# An antibody Fv against a Brevibacillus IDEAL domain-containing protein

The target is an IDEAL domain-containing protein from Brevibacillus, and the sequence used here may represent a single domain of it. The site is largely helical, with aromatic, aliphatic and charged side chains, and extends onto nearby loops and the N-terminal segment.

Target sequence: MKINRGSVLSKEYFLAYIKHIMLVFQLNVEEAKRKTEDQLFRGNMYAYGEETRDNFLKAFDELKLRFK

Starting Fv: VH: QVQLVESGGGVVRPGRSLRLSCAASGFTFSNYNMNWVRQAPGKGLEWVAYITNKRNIKYYRDSVKGRFTISRDDSKNTLYLQMNSLRTEDTAVYYCARYFIDDDSDSGGGQAMDVWGLGTTVTVSS VL: DIVMTQSPLSLSVTPGEPASISCRSSQSSDDSDSYILVDWYLQKPGHSPQLLIYLTLYRASGVPDRFSGSGSGTEYTLKISRVEAEDVGVYYCMQVTDVPFTFGQGTKLEIK

Predicted starting complex, target first:
Amino acid sequence: MKINRGSVLSKEYFLAYIKHIMLVFQLNVEEAKRKTEDQLFRGNMYAYGEETRDNFLKAFDELKLRFK
Amino acid sequence: QVQLVESGGGVVRPGRSLRLSCAASGFTFSNYNMNWVRQAPGKGLEWVAYITNKRNIKYYRDSVKGRFTISRDDSKNTLYLQMNSLRTEDTAVYYCARYFIDDDSDSGGGQAMDVWGLGTTVTVSS
Amino acid sequence: DIVMTQSPLSLSVTPGEPASISCRSSQSSDDSDSYILVDWYLQKPGHSPQLLIYLTLYRASGVPDRFSGSGSGTEYTLKISRVEAEDVGVYYCMQVTDVPFTFGQGTKLEIK
């Protein structure tokens, strides 16, 4: 999969994405966040624009509360 | 060059066992999660089982839990499905499929079955 | 289990015309999380399935740009902008959000 820098991924997309990563790798929310950061953002959280970054962080925050 | 080849299918009576193998080549097998997917004659696709690239995490569909065991031997580049207590509804072509793990810096962490084998046929009949 | 219901179950298309195949999920995995992830596969006659679209939106390597995926909530769509003869086969959606992972029943595409 390739993400265009002008494309915005929604919070709801990332909710599904992070839950999938947690499931298929048996990771907690924090570990799944780090895996996504390493694979998708590769150490630059702004690589795909500010709105996509913000949506990812919102999804993480919501899942963090859910899986406390 | 990337290739998956299943073997071990056959015709057996209900209650018997078979062990399927899936030989991988052309890629670093130990880096990939793997699936078994089956297709009954004239029917659609049905996911069967999943194993991570470290052999300690496995998922199964409910109808095969306790009867089937997915496993892998990374030193032999081989995925296995041990099928015990076979039933007529297990009759299908069985595919192994590589679960795509994004090692490419330009990809967004894709997780999908990107490479499939040719399938091996299991027939369970009395 | 999440049931994926495909529509239509078969279609016959004149070459060069568009086609659209939908999948509807029986439910999300969580009320606060109405989105699922959907992959699309094509099984050509006599062949193993091949990946077309993954993570709802993205074309697999080598898949022509006439294929696109979209969707949200409980409804997900594969579109073919101009059907070609090589597109004949059975199309499957698959949800990959919850175990067990589940396929739709398949949609058979034929050339008219």

All structures and effects on binding described here are computed, and none is measured. Numbering is sequential along each chain and follows no antibody scheme. Binder residues carry the label VH or VL, and residues without a chain label belong to the target.

In the starting model, VL Leu37, VL Leu55 and VL Leu57 cover a helical patch formed by Tyr13, Ala16, Tyr17 and His20. CDR-H2 meets the end of that helix and the following loop, at Leu23, Val24 and Gln26. Each round makes one mutation in the working design, meaning the best-ranked variant so far, and is judged against it.

## CDR-H2, CDR-L1 and CDR-L2

Round 1 changes VH Ile57 to Asn, and predicted affinity decreases. The isoleucine, in CDR-H2, rests against Gln26. Asparagine could in principle hydrogen-bond with a glutamine, but the variant cannot be placed reliably on the target, so its contacts are unknown. Loss of nonpolar packing is one possible cause. The starting Fv remains the working design.

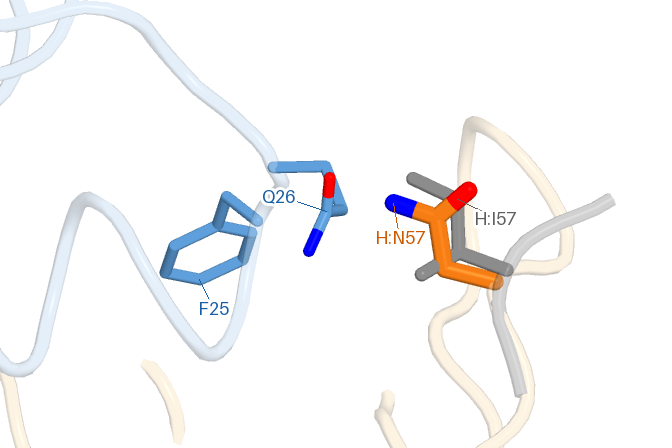
VH Ile57 to Asn near target Phe25 and Gln26, with the variant overlaid on the earlier pose, the old side chain in gray, the new one in orange and target residues in blue. In every panel, a dashed line is a polar contact in that particular model; the text follows the consensus of the predictions, so the two can differ.

In round 2, VL Leu37 to Tyr gives a predicted loss. This CDR-L1 leucine lies across Tyr13, Ala16 and His20, on successive turns of the target helix. The small alanine between larger neighbors plausibly leaves a hollow that fits leucine better than a long phenolic side chain. The variant's pose is too uncertain to confirm this, and the leucine stays.

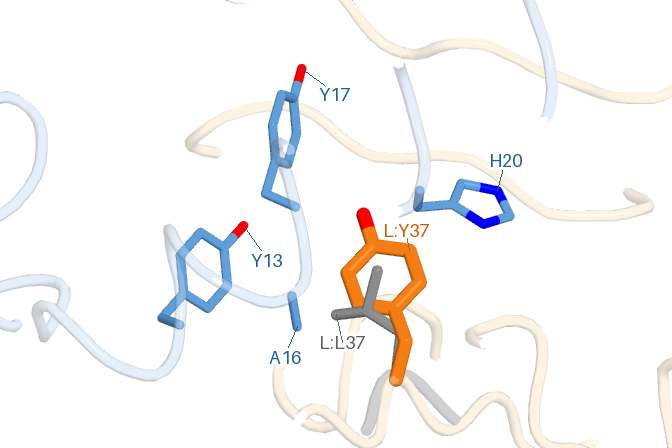
VL Leu37 to Tyr, with target Tyr13, Ala16, Tyr17 and His20.

Round 3, VL Tyr58 to Phe, brings a large predicted gain. The tyrosine in CDR-L2 contacts Met1, whereas phenylalanine keeps that contact and also reaches Ile3 and Leu40. The two side chains differ only by a hydroxyl, which is costly to bury without a hydrogen-bond partner. Its removal probably lets the ring settle among these hydrophobic target residues. The variant becomes the working design.

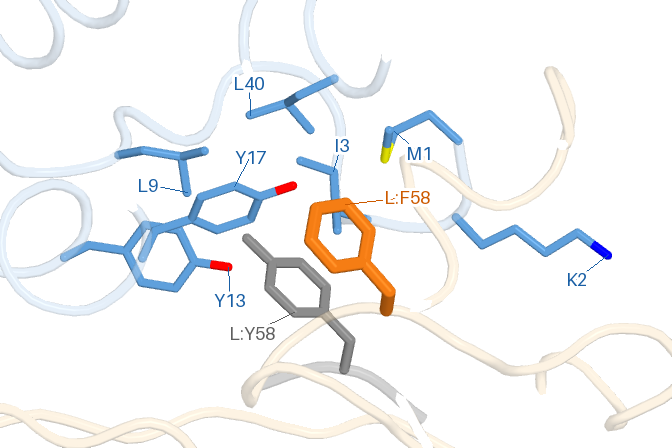
VL Tyr58 to Phe among target residues including Met1, Ile3, Tyr13 and Leu40.

## Contacts along the target helices

Round 4 changes VH Asp102 to Thr and leaves predicted affinity about the same. The aspartate, in CDR-H3, only grazes Gln39, while threonine sits more closely against it. The added contact brings no evident benefit, and the mutation is not carried forward.

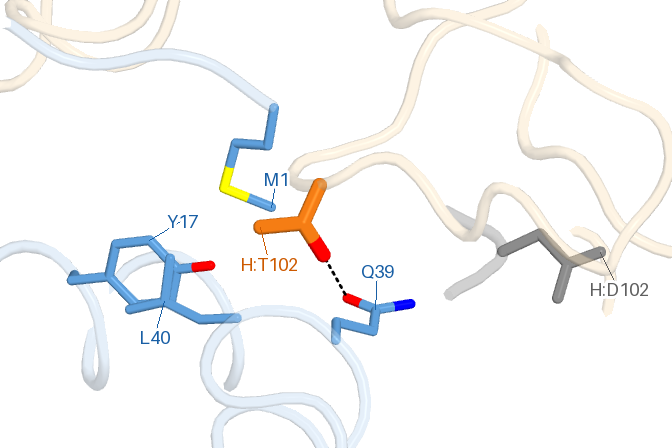
VH Asp102 to Thr near target Met1, Tyr17, Gln39 and Leu40, with the earlier binder overlaid on the new pose.

With VL Leu57 to Gln in round 5, predicted affinity decreases sharply. The CDR-L2 leucine lies against Tyr13, and no dependable pose emerges once it is replaced. A polar amide is likely a poor substitute for a branched hydrocarbon on this aromatic surface, since it must shed water to make the same contact. The working design keeps VL Leu57.

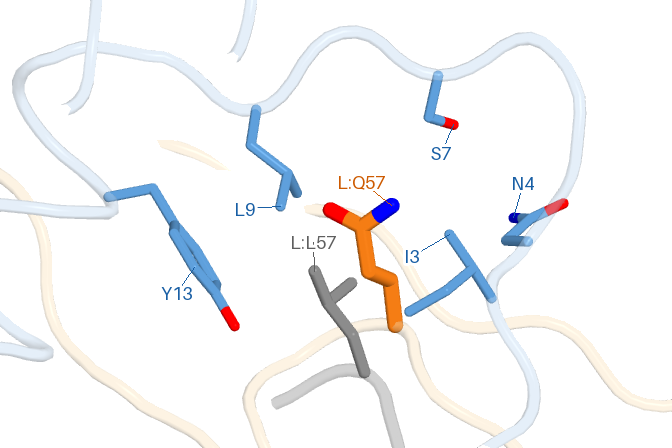
VL Leu57 to Gln, with target Ile3, Asn4, Ser7, Leu9 and Tyr13.

In round 6, VH Gln111 to Ile produces a predicted loss. The glutamine, near the end of CDR-H3, fits against His20 and Ile21, whereas isoleucine makes only glancing contact with Tyr17 and His20. The shorter, β-branched side chain may lack the reach or shape to fill the same space, despite being more hydrophobic. The glutamine is retained.

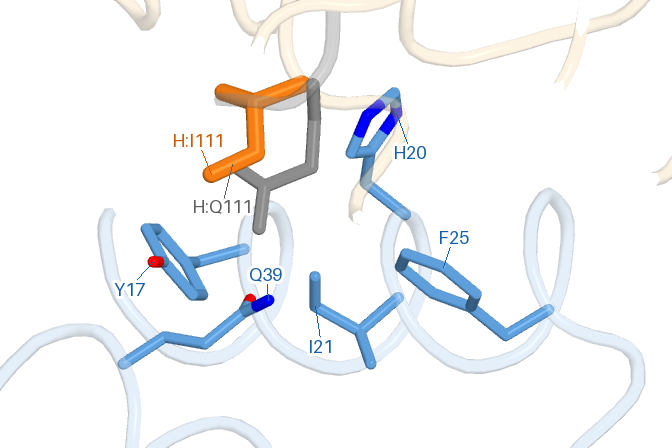
VH Gln111 to Ile, with target Tyr17, His20, Ile21, Phe25 and Gln39.

Round 7 changes VH Tyr50 to Val, and predicted affinity decreases. This CDR-H2 tyrosine leans on Val24 and hydrogen-bonds to its backbone, but the much shorter valine has no lasting contact with the target. VH Tyr59 also loses its hydrogen bond to the Leu23 backbone. A new contact between VH Arg55 and Gln26 apparently fails to compensate, and the mutation is set aside.

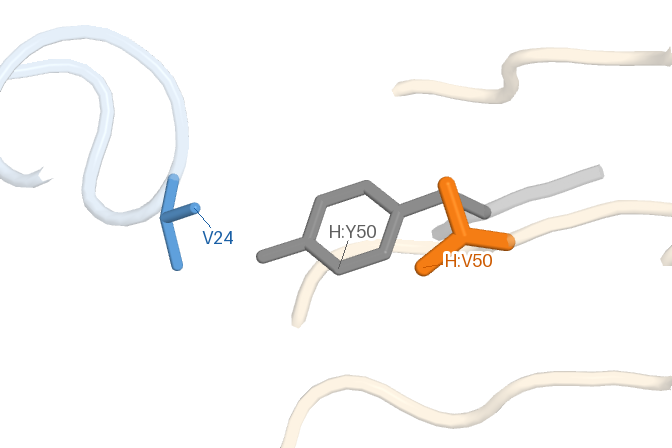
VH Tyr50 to Val beside target Val24.

For round 8, VL Leu37 to Trp, the result is a large predicted loss. As with tyrosine, the leucine's fit against Tyr13, Ala16 and His20 gives way to an uncertain binding arrangement. The bulkier of the two rings carries the greater penalty, consistent with limited room over Ala16, although the two mutations are made in different working designs. Leucine again stays.

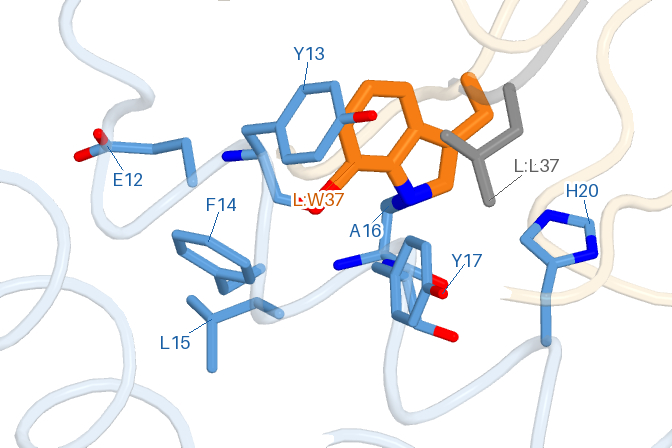
VL Leu37 to Trp, with target residues Glu12 through Tyr17 and His20.

## CDR-H3 and CDR-L1

Round 9, VH Tyr99 to Phe, has little effect on predicted affinity. The tyrosine sits at the base of CDR-H3 and hydrogen-bonds to His20 in the starting model, but only brushes it in the working design. Phenylalanine makes no persistent target contact. Elsewhere, VH Gln111 gains a backbone hydrogen bond to His20 and a contact with Val24, while VL Tyr35 exchanges Tyr13 for Leu15. The hydroxyl seems dispensable in this setting, and the working design is unchanged.

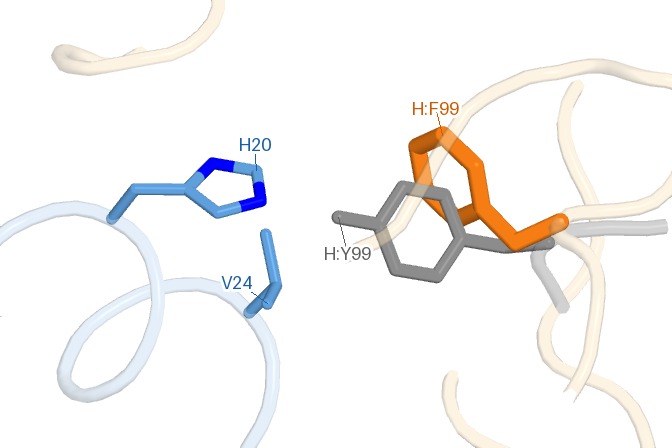
VH Tyr99 to Phe, with target His20 and Val24.

In round 10, VH Asp106 to Met leaves predicted affinity essentially level. The CDR-H3 aspartate has no stable contact with the target in this pose, and methionine merely skims Arg42. Such limited engagement may explain why exchanging a charge for a nonpolar chain matters so little. The aspartate is kept.

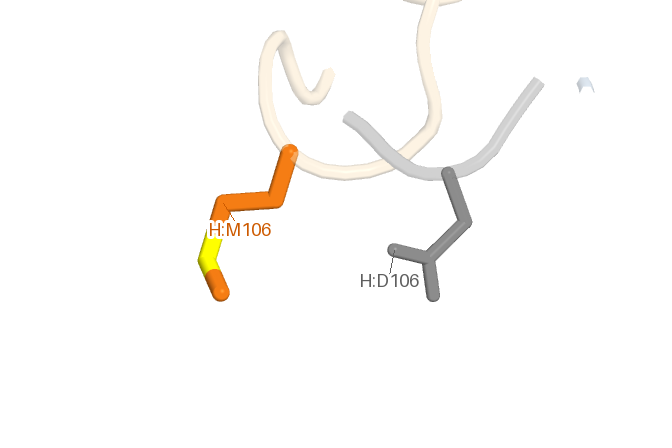
VH Asp106 to Met, with the earlier binder overlaid on the new pose and no target residue near enough to draw.

Round 11 changes VL Ile36 to Val, and predicted affinity increases. The CDR-L1 isoleucine makes no sustained target contact, and valine only lightly touches Ala16, which hardly explains the result. However, the Fv shifts on the target. VH Thr52 now meets Gln26, VH Tyr99 rests on His20, and VH Asp102 forms a backbone hydrogen bond to Gln39. In exchange, VH Tyr50 loses its packing and hydrogen bond with Val24, and VH Tyr59 loses its bond to the Leu23 backbone. The benefit may therefore arise indirectly, from this repositioning. VL Val36 joins VL Phe58 in the working design.

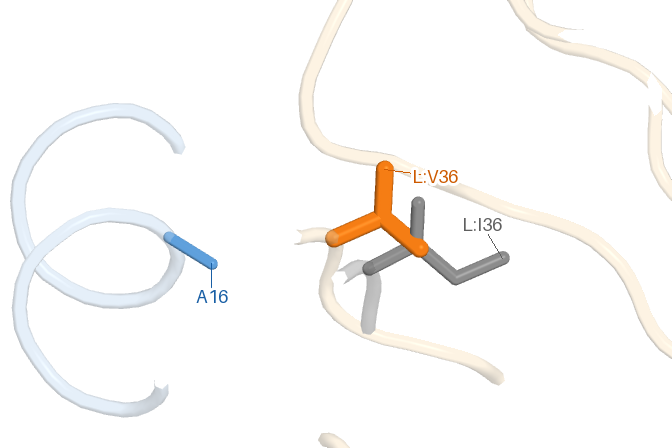
VL Ile36 to Val beside target Ala16.

In round 12, VL Tyr35 to Gly results in a predicted loss. The tyrosine lies against Glu12, whereas glycine makes a backbone hydrogen bond to it. The pose moves again, restoring the contacts of VH Tyr50 with Val24 and giving VH Tyr59 a hydrogen bond to Gln26. Meanwhile, VH Thr52 parts from Gln26, VH Asp102 loses its bond to Gln39, and a salt bridge between VH Asp103 and Lys35 breaks. The missing ring, a more flexible CDR-L1 and these distant changes could all contribute. The tyrosine remains.

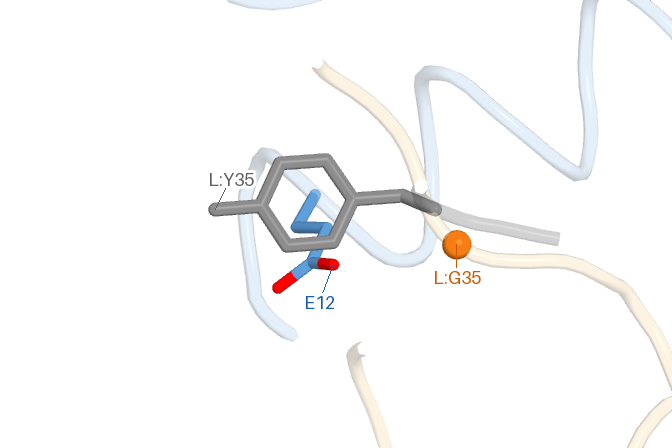
VL Tyr35 to Gly beside target Glu12.

## The base of CDR-H3

Round 13 changes VH Tyr99 to Ile, and predicted affinity decreases substantially. In the current working design the tyrosine contacts His20 and Val24, while isoleucine holds on to neither. The Fv shifts, and VH Asn33 loses its hydrogen bond to the Val24 backbone as VH Tyr50 gains one. Contacts of VH Thr52 with Gln26 and VH Ile101 with Phe25 also disappear. Because phenylalanine was tolerated earlier without lasting target contact, the penalty may reflect how a β-branched residue disturbs the surrounding loops. The mutation is dropped.

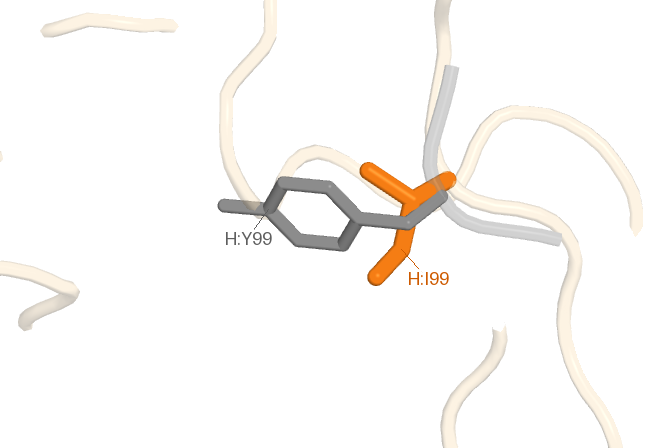
VH Tyr99 to Ile, with the earlier binder overlaid on the new pose and no target residue close enough to show.

Round 14 changes VH Tyr99 to Asp, for a predicted gain. Direct contacts do not account for it, since aspartate gives up the ring's packing against His20 and Val24 and only grazes the latter. In the shifted pose, VH Lys54 and VH Asp104 make backbone hydrogen bonds to Gln26 and Arg42, respectively, and VH Asp106 meets Lys2. The interactions of VH Ile101 with Phe25, VH Asp102 with Gln39 and VH Asp103 with Lys35 are lost. Taken together, the phenylalanine, isoleucine and aspartate variants suggest that this position acts mainly through the placement of the loops. VH Asp99 enters the working design.

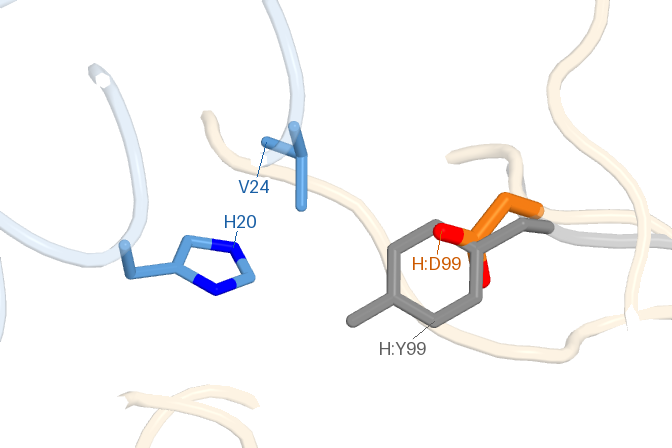
VH Tyr99 to Asp, with target His20 and Val24.

With VH Gln111 to Leu in round 15, predicted affinity decreases. The glutamine now makes a backbone hydrogen bond to His20 and lies against Val24 and Phe25. Leucine preserves the bond and the Phe25 contact but loses Val24. The interactions just acquired by VH Lys54, VH Asp104 and VH Asp106 also disappear, while VH Ile57 picks up Gln26 and VL Phe58 picks up Met1. Since both isoleucine and leucine fall short, glutamine's length or polar tip may help position CDR-H3. The glutamine stays.

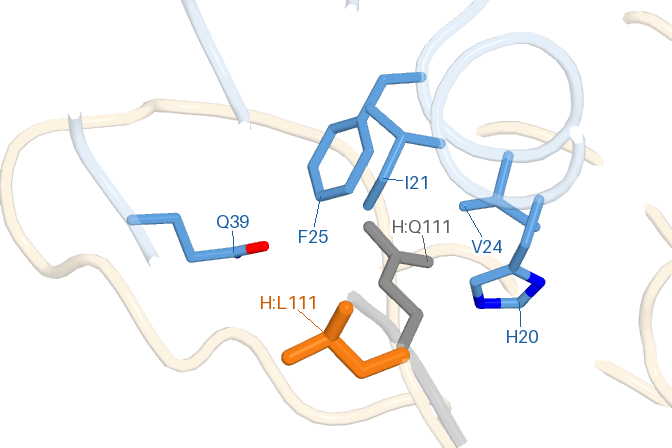
VH Gln111 to Leu, with target His20, Ile21, Val24, Phe25 and Gln39.

## The interface as a whole

The best-ranked variant is the working design from round 14, which carries VL Tyr58 to Phe, VL Ile36 to Val and VH Tyr99 to Asp. It shows a large predicted gain over the starting Fv, and its interface is modelled with confidence.

Final Fv: VH: QVQLVESGGGVVRPGRSLRLSCAASGFTFSNYNMNWVRQAPGKGLEWVAYITNKRNIKYYRDSVKGRFTISRDDSKNTLYLQMNSLRTEDTAVYYCARDFIDDDSDSGGGQAMDVWGLGTTVTVSS VL: DIVMTQSPLSLSVTPGEPASISCRSSQSSDDSDSYVLVDWYLQKPGHSPQLLIYLTLFRASGVPDRFSGSGSGTEYTLKISRVEAEDVGVYYCMQVTDVPFTFGQGTKLEIK

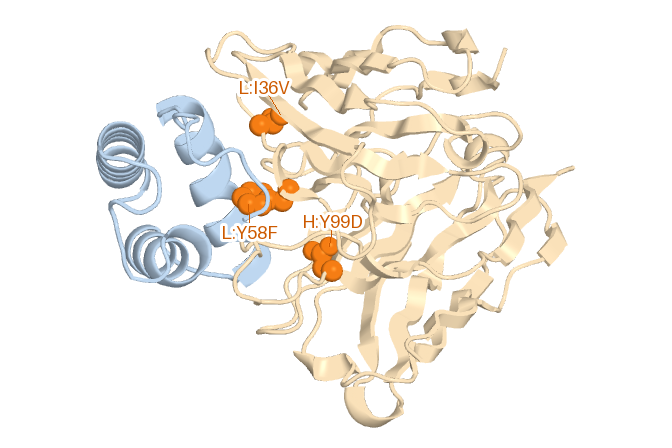
The whole final complex, with the target in pale blue, the binder in pale orange and side chains that differ from the start as orange spheres.

The predictions favor a binder that covers the target's nonpolar surface with well-fitted hydrophobic side chains. In the final model, VL Leu37 spans Tyr13, Ala16, Tyr17 and His20, VL Leu57 covers Ile3 and Tyr13, and VL Phe58 lies against Ile3. The substitutions to avoid here are bulky aromatics at VL position 37, a polar amide at VL position 57 and a ring hydroxyl at VL position 58. Nearby, tyrosine is preferred to glycine at VL position 35, and valine to isoleucine at VL position 36.

Around His20, Val24 and Phe25, the predictions favor glutamine over branched aliphatic residues at VH position 111. At VH position 99 they favor aspartate and strongly disfavor isoleucine. VH Tyr50 and VH Ile57 outrank their replacements in earlier poses, although neither is among the main final contacts.

The modelled interface also surrounds Leu23 with VH Tyr59, VL Val99 and VL Phe101, and pairs VL Asp98 with Lys19 and VH Asp103 with Arg42, though no round tests these positions. Overall, the predictions favor a snug hydrophobic VL surface together with polar residues at the base of CDR-H3, where a side chain's influence on the whole pose appears to matter at least as much as its own contacts.